# Fitting a nanobody to a MIP18 family-like domain

The surface that this nanobody covers on its target, a MIP18 family-like domain-containing protein, runs from an acidic loop near the N terminus, across a tryptophan and proline patch, to the C-terminal helix.

Target sequence: MVTKEEVIEVLKSCYDPEIPINIIDLGLVYGIEIKEDRVHIKMTLTAPGCPMGGLIAEDVKRKVEAIKGVKEAEVELVWEPPWTPDRISEDAMRKITE

Starting nanobody: DVQLVESGGGLVQPGGSLRLSCAASGRTFSLKVEGWFRQAPGKEREFIGAILIEWGYTYYALSEKGRFTISRDNSKNTLYLQMNSLRPEDTAVYYCAANERYVLRVKFMAYWGQGTLVTVSS

Predicted starting complex, target first:
Amino acid sequence: MVTKEEVIEVLKSCYDPEIPINIIDLGLVYGIEIKEDRVHIKMTLTAPGCPMGGLIAEDVKRKVEAIKGVKEAEVELVWEPPWTPDRISEDAMRKITE
Amino acid sequence: DVQLVESGGGLVQPGGSLRLSCAASGRTFSLKVEGWFRQAPGKEREFIGAILIEWGYTYYALSEKGRFTISRDNSKNTLYLQMNSLRPEDTAVYYCAANERYVLRVKFMAYWGQGTLVTVSS
Repeated sequence: MVTKEEVIEVLKSCYDPEIPINIIDLGLVYGIEIKEDRVHIKMTLTAPGCPMGGLIAEDVKRKVEAIKGVKEAEVELVWEPPWTPDRISEDAMRKITE
Repeated sequence: DVQLVESGGGLVQPGGSLRLSCAASGRTFSLKVEGWFRQAPGKEREFIGAILIEWGYTYYALSEKGRFTISRDNSKNTLYLQMNSLRPEDTAVYYCAANERYVLRVKFMAYWGQGTLVTVSS
């Protein structure tokens, strides 16, 4: 059975198109819900209207579905609450300043 | 191209305050981040803090311990550094820097000012 930790690790390989930080460290992932072999991911993007939104969602879906024990992943793009940079982890901010 | 010009440096007594300015000109619409760095004699250039221009979000190196405040007047393309409770170890050349990417490492900054000297001494 897939774990939340396994999903998070995979999501750390998914990146925002403008900010060179993975979507977990950017705070773009609002929720991860796992029911047996199905994974639901609720996330946003740094800019609503980003033309890359569909491509990013498909990349996340594909990578999570590649996890052993996952049959299906669904990605829900949401715009509320809007993302702001205060959601970026302290560790991630240090990486772009070091 | 972008040009950055710092001003406001000078001699100040310990415990005093000083506000530095960094005026940006040229292709300023392309800038994503602006920041302040400093270099004390015999030391490497170090990060003080920065602003993510789109959101007005400021981020500071932990070593500053809340004595410094960064702000930006977007209508003037001018970045500020308010320095309070100054100490002799704050003596350094202060640099403004900017980037068109969300990267603030010294090695990868695209634009630098010439620096302004701050001397804290009685």

Residues are numbered sequentially along each chain, without an antibody numbering scheme. All structures and binding outcomes are computed predictions about the interface, and none has been checked by experiment.

At the start, the binder's CDR2 residues L52, W55 and Y57 gather around target P85, while its Y59 and framework F47 lie against the terminal helix. In CDR3, Y102 meets target E18 and I19, and L104 and R105 hold the helix end. Each design makes one swap in the baseline, the best sequence so far.

## The helix end and the acidic loop

The binder bearing R105Y is predicted to engage the target far less tightly than the baseline does. Binder R105 donates a hydrogen bond to the backbone of target K95 and lies against T97 and E98. Arginine suits the end of a helix, where carbonyl oxygens are exposed, and a rigid, neutral ring is probably a poor substitute. The variant has no reliable binding pose, and R105 stays.

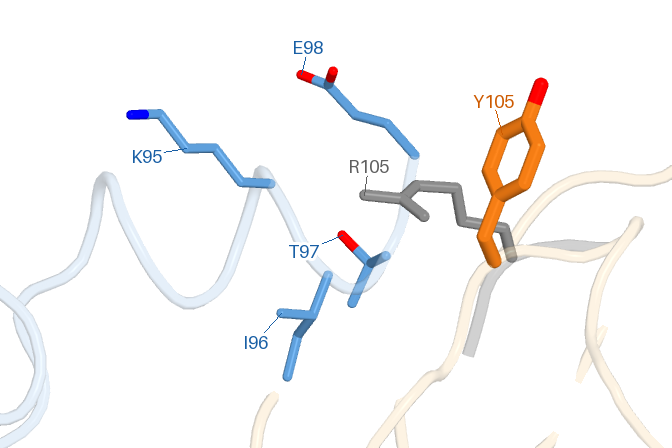
R105Y beside target K95, I96, T97 and E98, with the old side chain gray, the new one orange and target residues blue. These views use one predicted model apiece and draw its polar contacts as dashes; the text goes by what most predictions agree on, which may be fewer bonds.

Following Y102E, the modelled complex shows severely impaired binding. The binder's tyrosine rests on target E18 and I19. Glutamate removes that broad ring and would bring a negative charge toward E18. Either change could hurt, though the variant cannot be placed with enough confidence to tell.

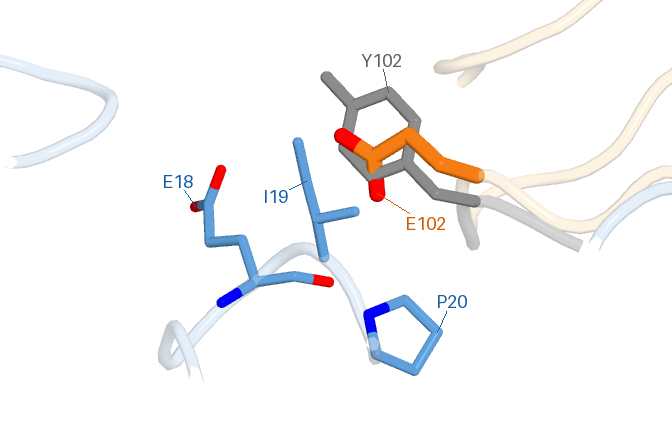
Y102E laid onto the earlier design's pose, near target E18, I19 and P20.

After K32N, the predicted affinity is much lower, and no dependable pose emerges. Binder K32, in CDR1, only grazes target E18, so its contacts do not explain so large a loss. A positive charge near the acidic loop may help, or lysine may support the binder's own loops.

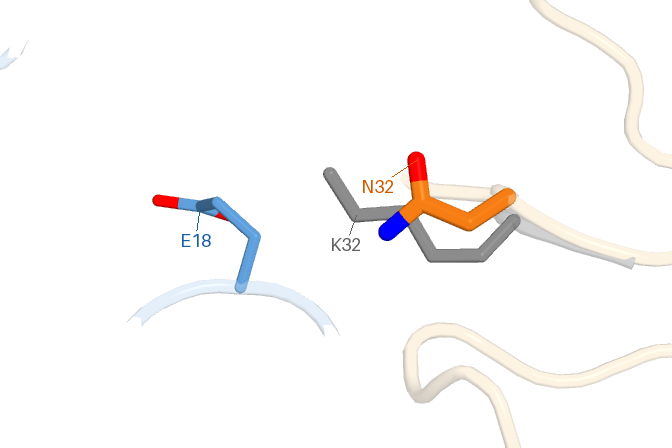
K32N near target E18.

The computed effect of R105D on binding, judged against the baseline, is a large reduction. Aspartate's side chain cannot donate arginine's hydrogen bond to the backbone of target K95, and it would place an acid near E98. With the pose uncertain, this remains an inference, but it agrees with R105Y in suggesting a preference for a long, positive donor.

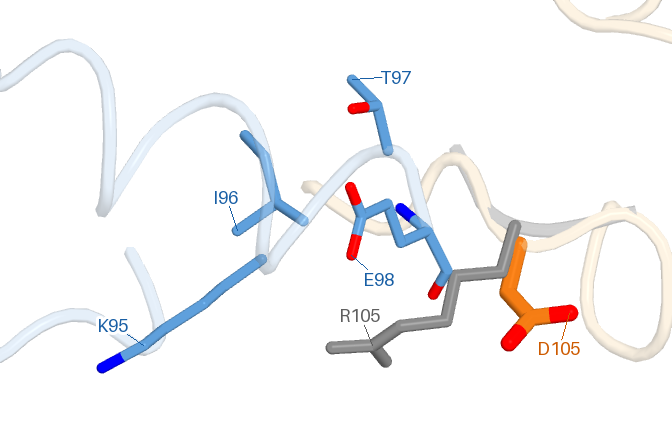
R105D laid onto the earlier design's pose, beside target K95 through E98.

## CDR2 and the proline patch

With Y57L, the binder is expected to hold the target far less tightly than the baseline does. Binder Y57 covers target P85 and D86, whereas the leucine variant finds no convincing placement. Aromatic faces pack well against proline rings, and a branched aliphatic side chain probably cannot reproduce that fit.

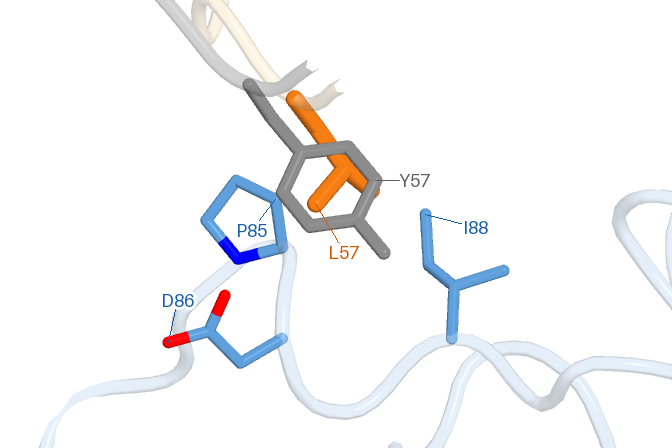
Y57L with target P85, D86 and I88.

Following L52F, the complex shows greatly improved binding in the prediction. Leucine at this CDR2 position contacts target P85; phenylalanine keeps that contact and also reaches M93. The larger ring plausibly fills hydrophobic space between the proline and the terminal helix. Elsewhere, binder R105 gains a main-chain hydrogen bond with target I96, while binder W55 loses contact with target I19. L52F enters the baseline.

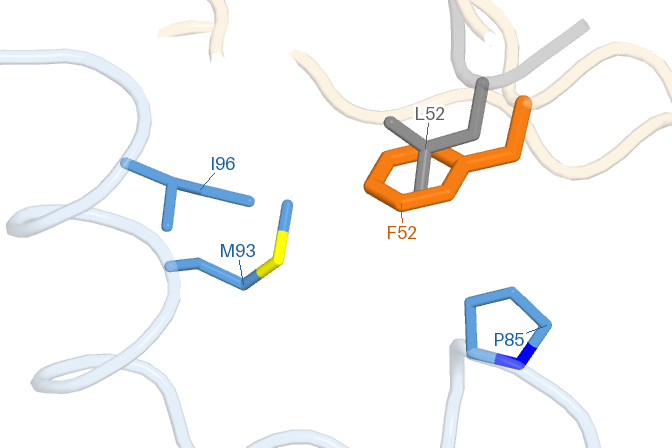
L52F among target P85, M93 and I96.

## Tyrosines across the binding face

After Y102P, the computed affinity is far lower, with no trustworthy pose. Proline removes the aromatic surface that meets target E18 and I19, and it constrains the CDR3 backbone. Since glutamate also fares badly here, loss of the tyrosine's packing is the simplest shared explanation.

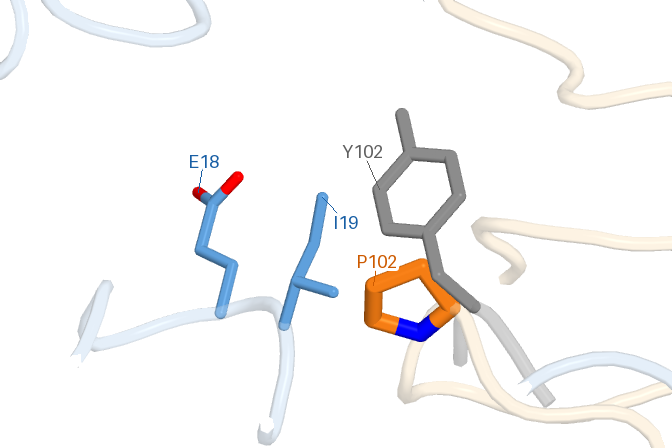
Y102P next to target E18 and I19.

The predicted effect of Y57L, now made alongside F52, is a large reduction in binding. Once more the binder cannot be placed reliably without the tyrosine that covers target P85 and D86. Although binder F52 touches the same proline, it apparently cannot stand in for Y57.

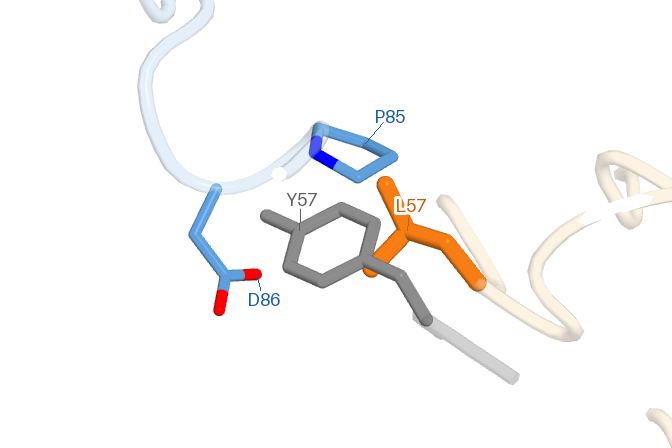
Y57L beside target P85 and D86.

The binder bearing Y59I engages the target less tightly than the baseline in the model. Y59, in CDR2, hydrogen-bonds to target E90 and lies along M93 and T97. Isoleucine retains only the M93 contact. It lacks both the hydroxyl and the reach of tyrosine, which seem necessary to span successive turns of this helix.

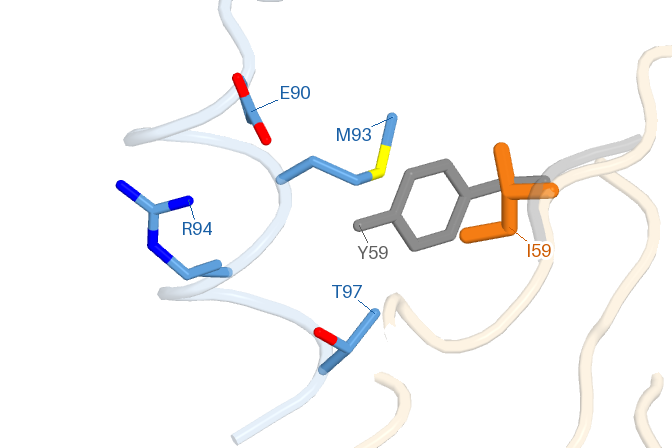
Y59I with target E90, M93, R94 and T97.

## Along CDR3

Following R105Y on the baseline containing F52, the complex shows impaired predicted binding. Here binder R105 hydrogen-bonds to the backbone of target K95 and E98. Tyrosine loses those bonds and the T97 contact, but keeps the main-chain bond with I96 and still touches E98. The penalty is milder than in the starting nanobody, perhaps because F52 steadies the rest of the interface.

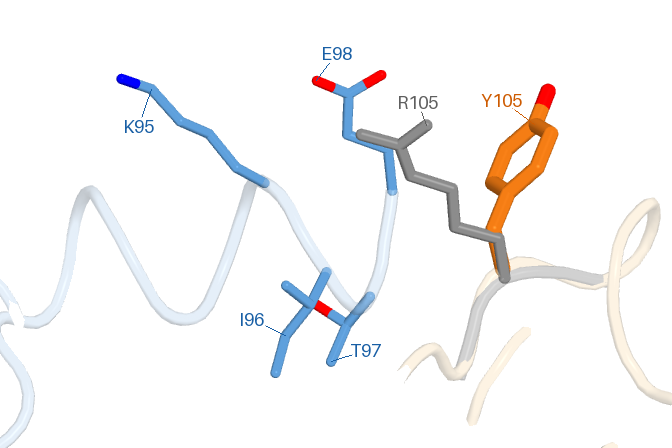
R105Y beside target K95, I96, T97 and E98.

After F108D, the modelled affinity is higher. Neither phenylalanine nor aspartate at this CDR3 position makes lasting contact with the target, and binder R105 even loses its hydrogen bond to the backbone of target E98. The contacts therefore do not explain the gain, although an effect on loop conformation is possible. D108 joins F52 in the baseline.

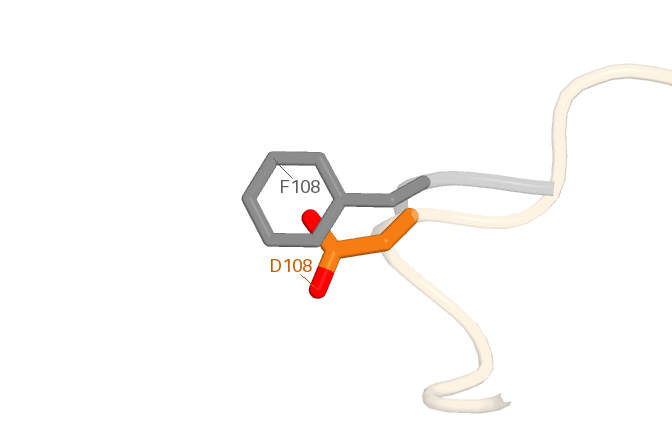
F108D, with no target residue close enough to be drawn.

The effect of R105N, judged against this baseline, is a predicted reduction in binding. Asparagine keeps the main-chain bond with target I96 and the contact with E98, but gives up the K95 hydrogen bond and the packing against T97. Tyrosine leaves the same pattern. A polar side chain alone seems insufficient without arginine's length and charge.

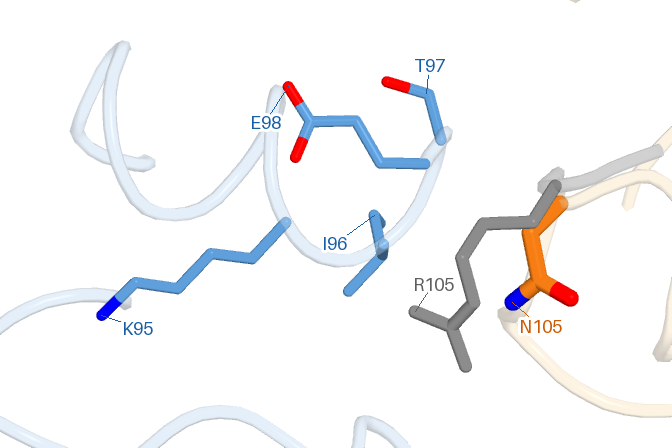
R105N alongside target K95 through E98.

## Nonpolar contacts with the target's loops

The binder bearing W55I is predicted to grip the target far less tightly than the baseline does. Binder W55 spreads across target T46, W83, T84 and P85, bridging segments that are distant in sequence. Isoleucine is hydrophobic too, but probably too small to replace the indole, and the variant yields no credible pose.

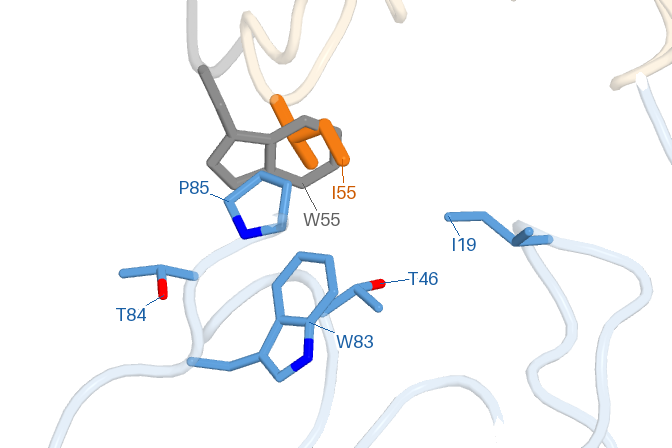
W55I among target I19, T46, W83, T84 and P85.

Following V103I, computed binding is essentially unchanged. Valine in CDR3 only brushes target P20 and I96, while the longer isoleucine settles against P20. A small added contact need not bring a detectable benefit, and the baseline keeps valine.

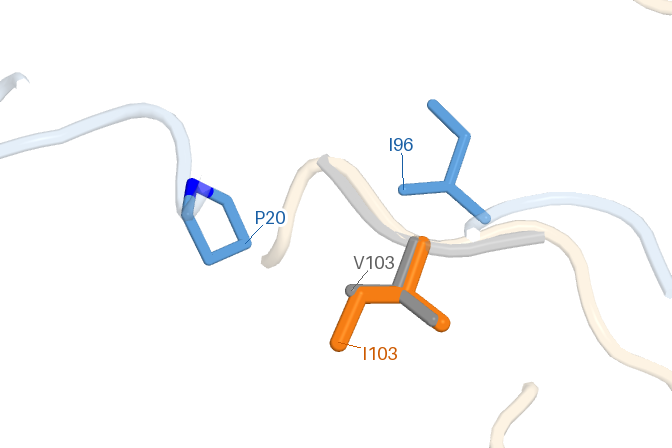
V103I near target P20 and I96.

## Opposite the target's glutamates

After K32R, the expected affinity is about the same. In the current baseline, binder K32 forms a salt bridge with target E18. Arginine makes no persistent target contact, although binder V103 now rests against target P20. Taken with K32N, this suggests that positive charge may matter more than that particular bridge, with the caution that the two swaps have different baselines. K32 stays.

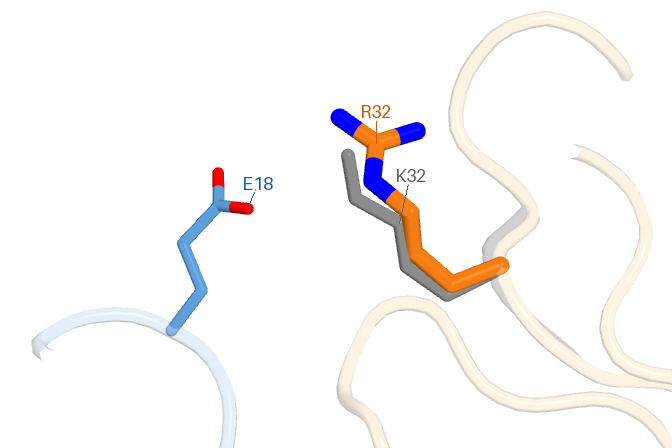
K32R near target E18.

The modelled effect of Y59K on binding is a reduction. Lysine could in principle pair with target E90, yet it touches only M93, losing tyrosine's hydrogen bond to E90 and its contact with T97. Binder framework residue L62 also parts from target R94. As with isoleucine, the likely deficit is a ring that both packs along the helix and positions a hydroxyl.

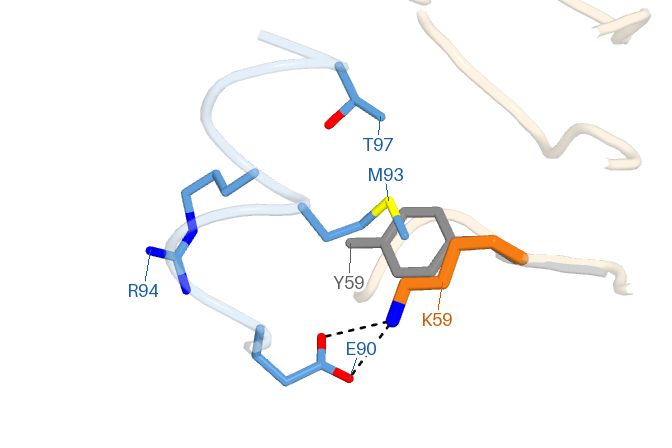
Y59K with target E90, M93, R94 and T97.

The binder bearing E54R is predicted to engage the target more tightly than the baseline does. Binder E54, in CDR2, has no stable target contact in the baseline, and in the starting complex it sits near the like charge of target E18. Arginine forms a salt bridge with E18, so the swap plausibly turns an unhelpful charge into an attractive one. Binder R105 also gains packing against target I96. E54R is carried forward.

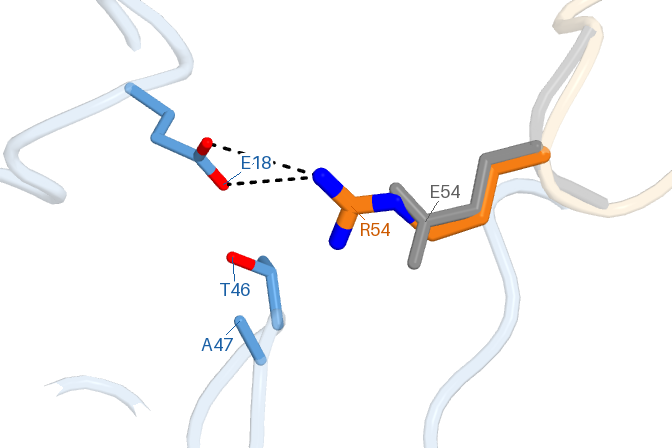
E54R with target E18, T46 and A47.

## The interface as a whole

The best design overall is L52F+E54R+F108D, which has a confidently modelled interface and far better predicted binding than the start.

Final nanobody: DVQLVESGGGLVQPGGSLRLSCAASGRTFSLKVEGWFRQAPGKEREFIGAIFIRWGYTYYALSEKGRFTISRDNSKNTLYLQMNSLRPEDTAVYYCAANERYVLRVKDMAYWGQGTLVTVSS

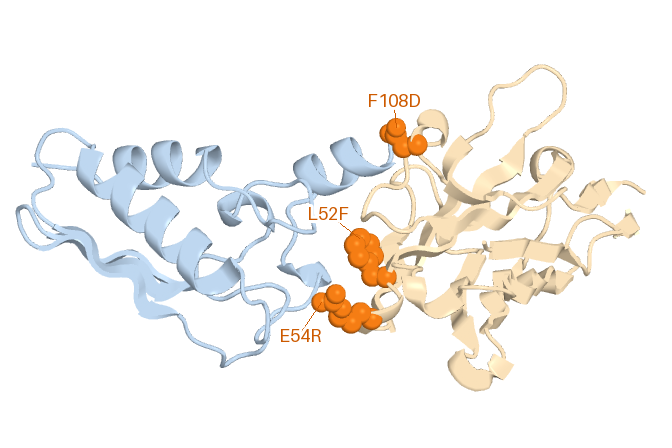
The whole final complex, with the target pale blue, the binder pale orange and the side chains changed by L52F+E54R+F108D as orange spheres.

The predictions favor a binder that surrounds target P85 with aromatic side chains: phenylalanine at 52, reaching on to target M93, tryptophan at 55 and tyrosine at 57. The aliphatic alternative at each position fares much worse, so hydrophobicity alone appears insufficient.

Along the terminal helix, they favor tyrosine at binder position 59, combining packing with a hydrogen bond to target E90, and arginine at 105, reaching the backbone of target K95. The main chains of binder L104 and R105 bond with target I96, while framework F47 and L62 add packing, though no swap tests L104, F47 or L62.

At the acidic loop, the preference is for tyrosine at binder position 102 and positive side chains near target E18, with arginine at 54 and either lysine or arginine at 32. Binder position 103 accepts valine or isoleucine, and 108 does better with aspartate than phenylalanine for reasons the contacts leave open. The changes to avoid, on these predictions, are replacing the contacting aromatic rings, giving up R105 or the charge at 32, and placing acids opposite target E18 or E98.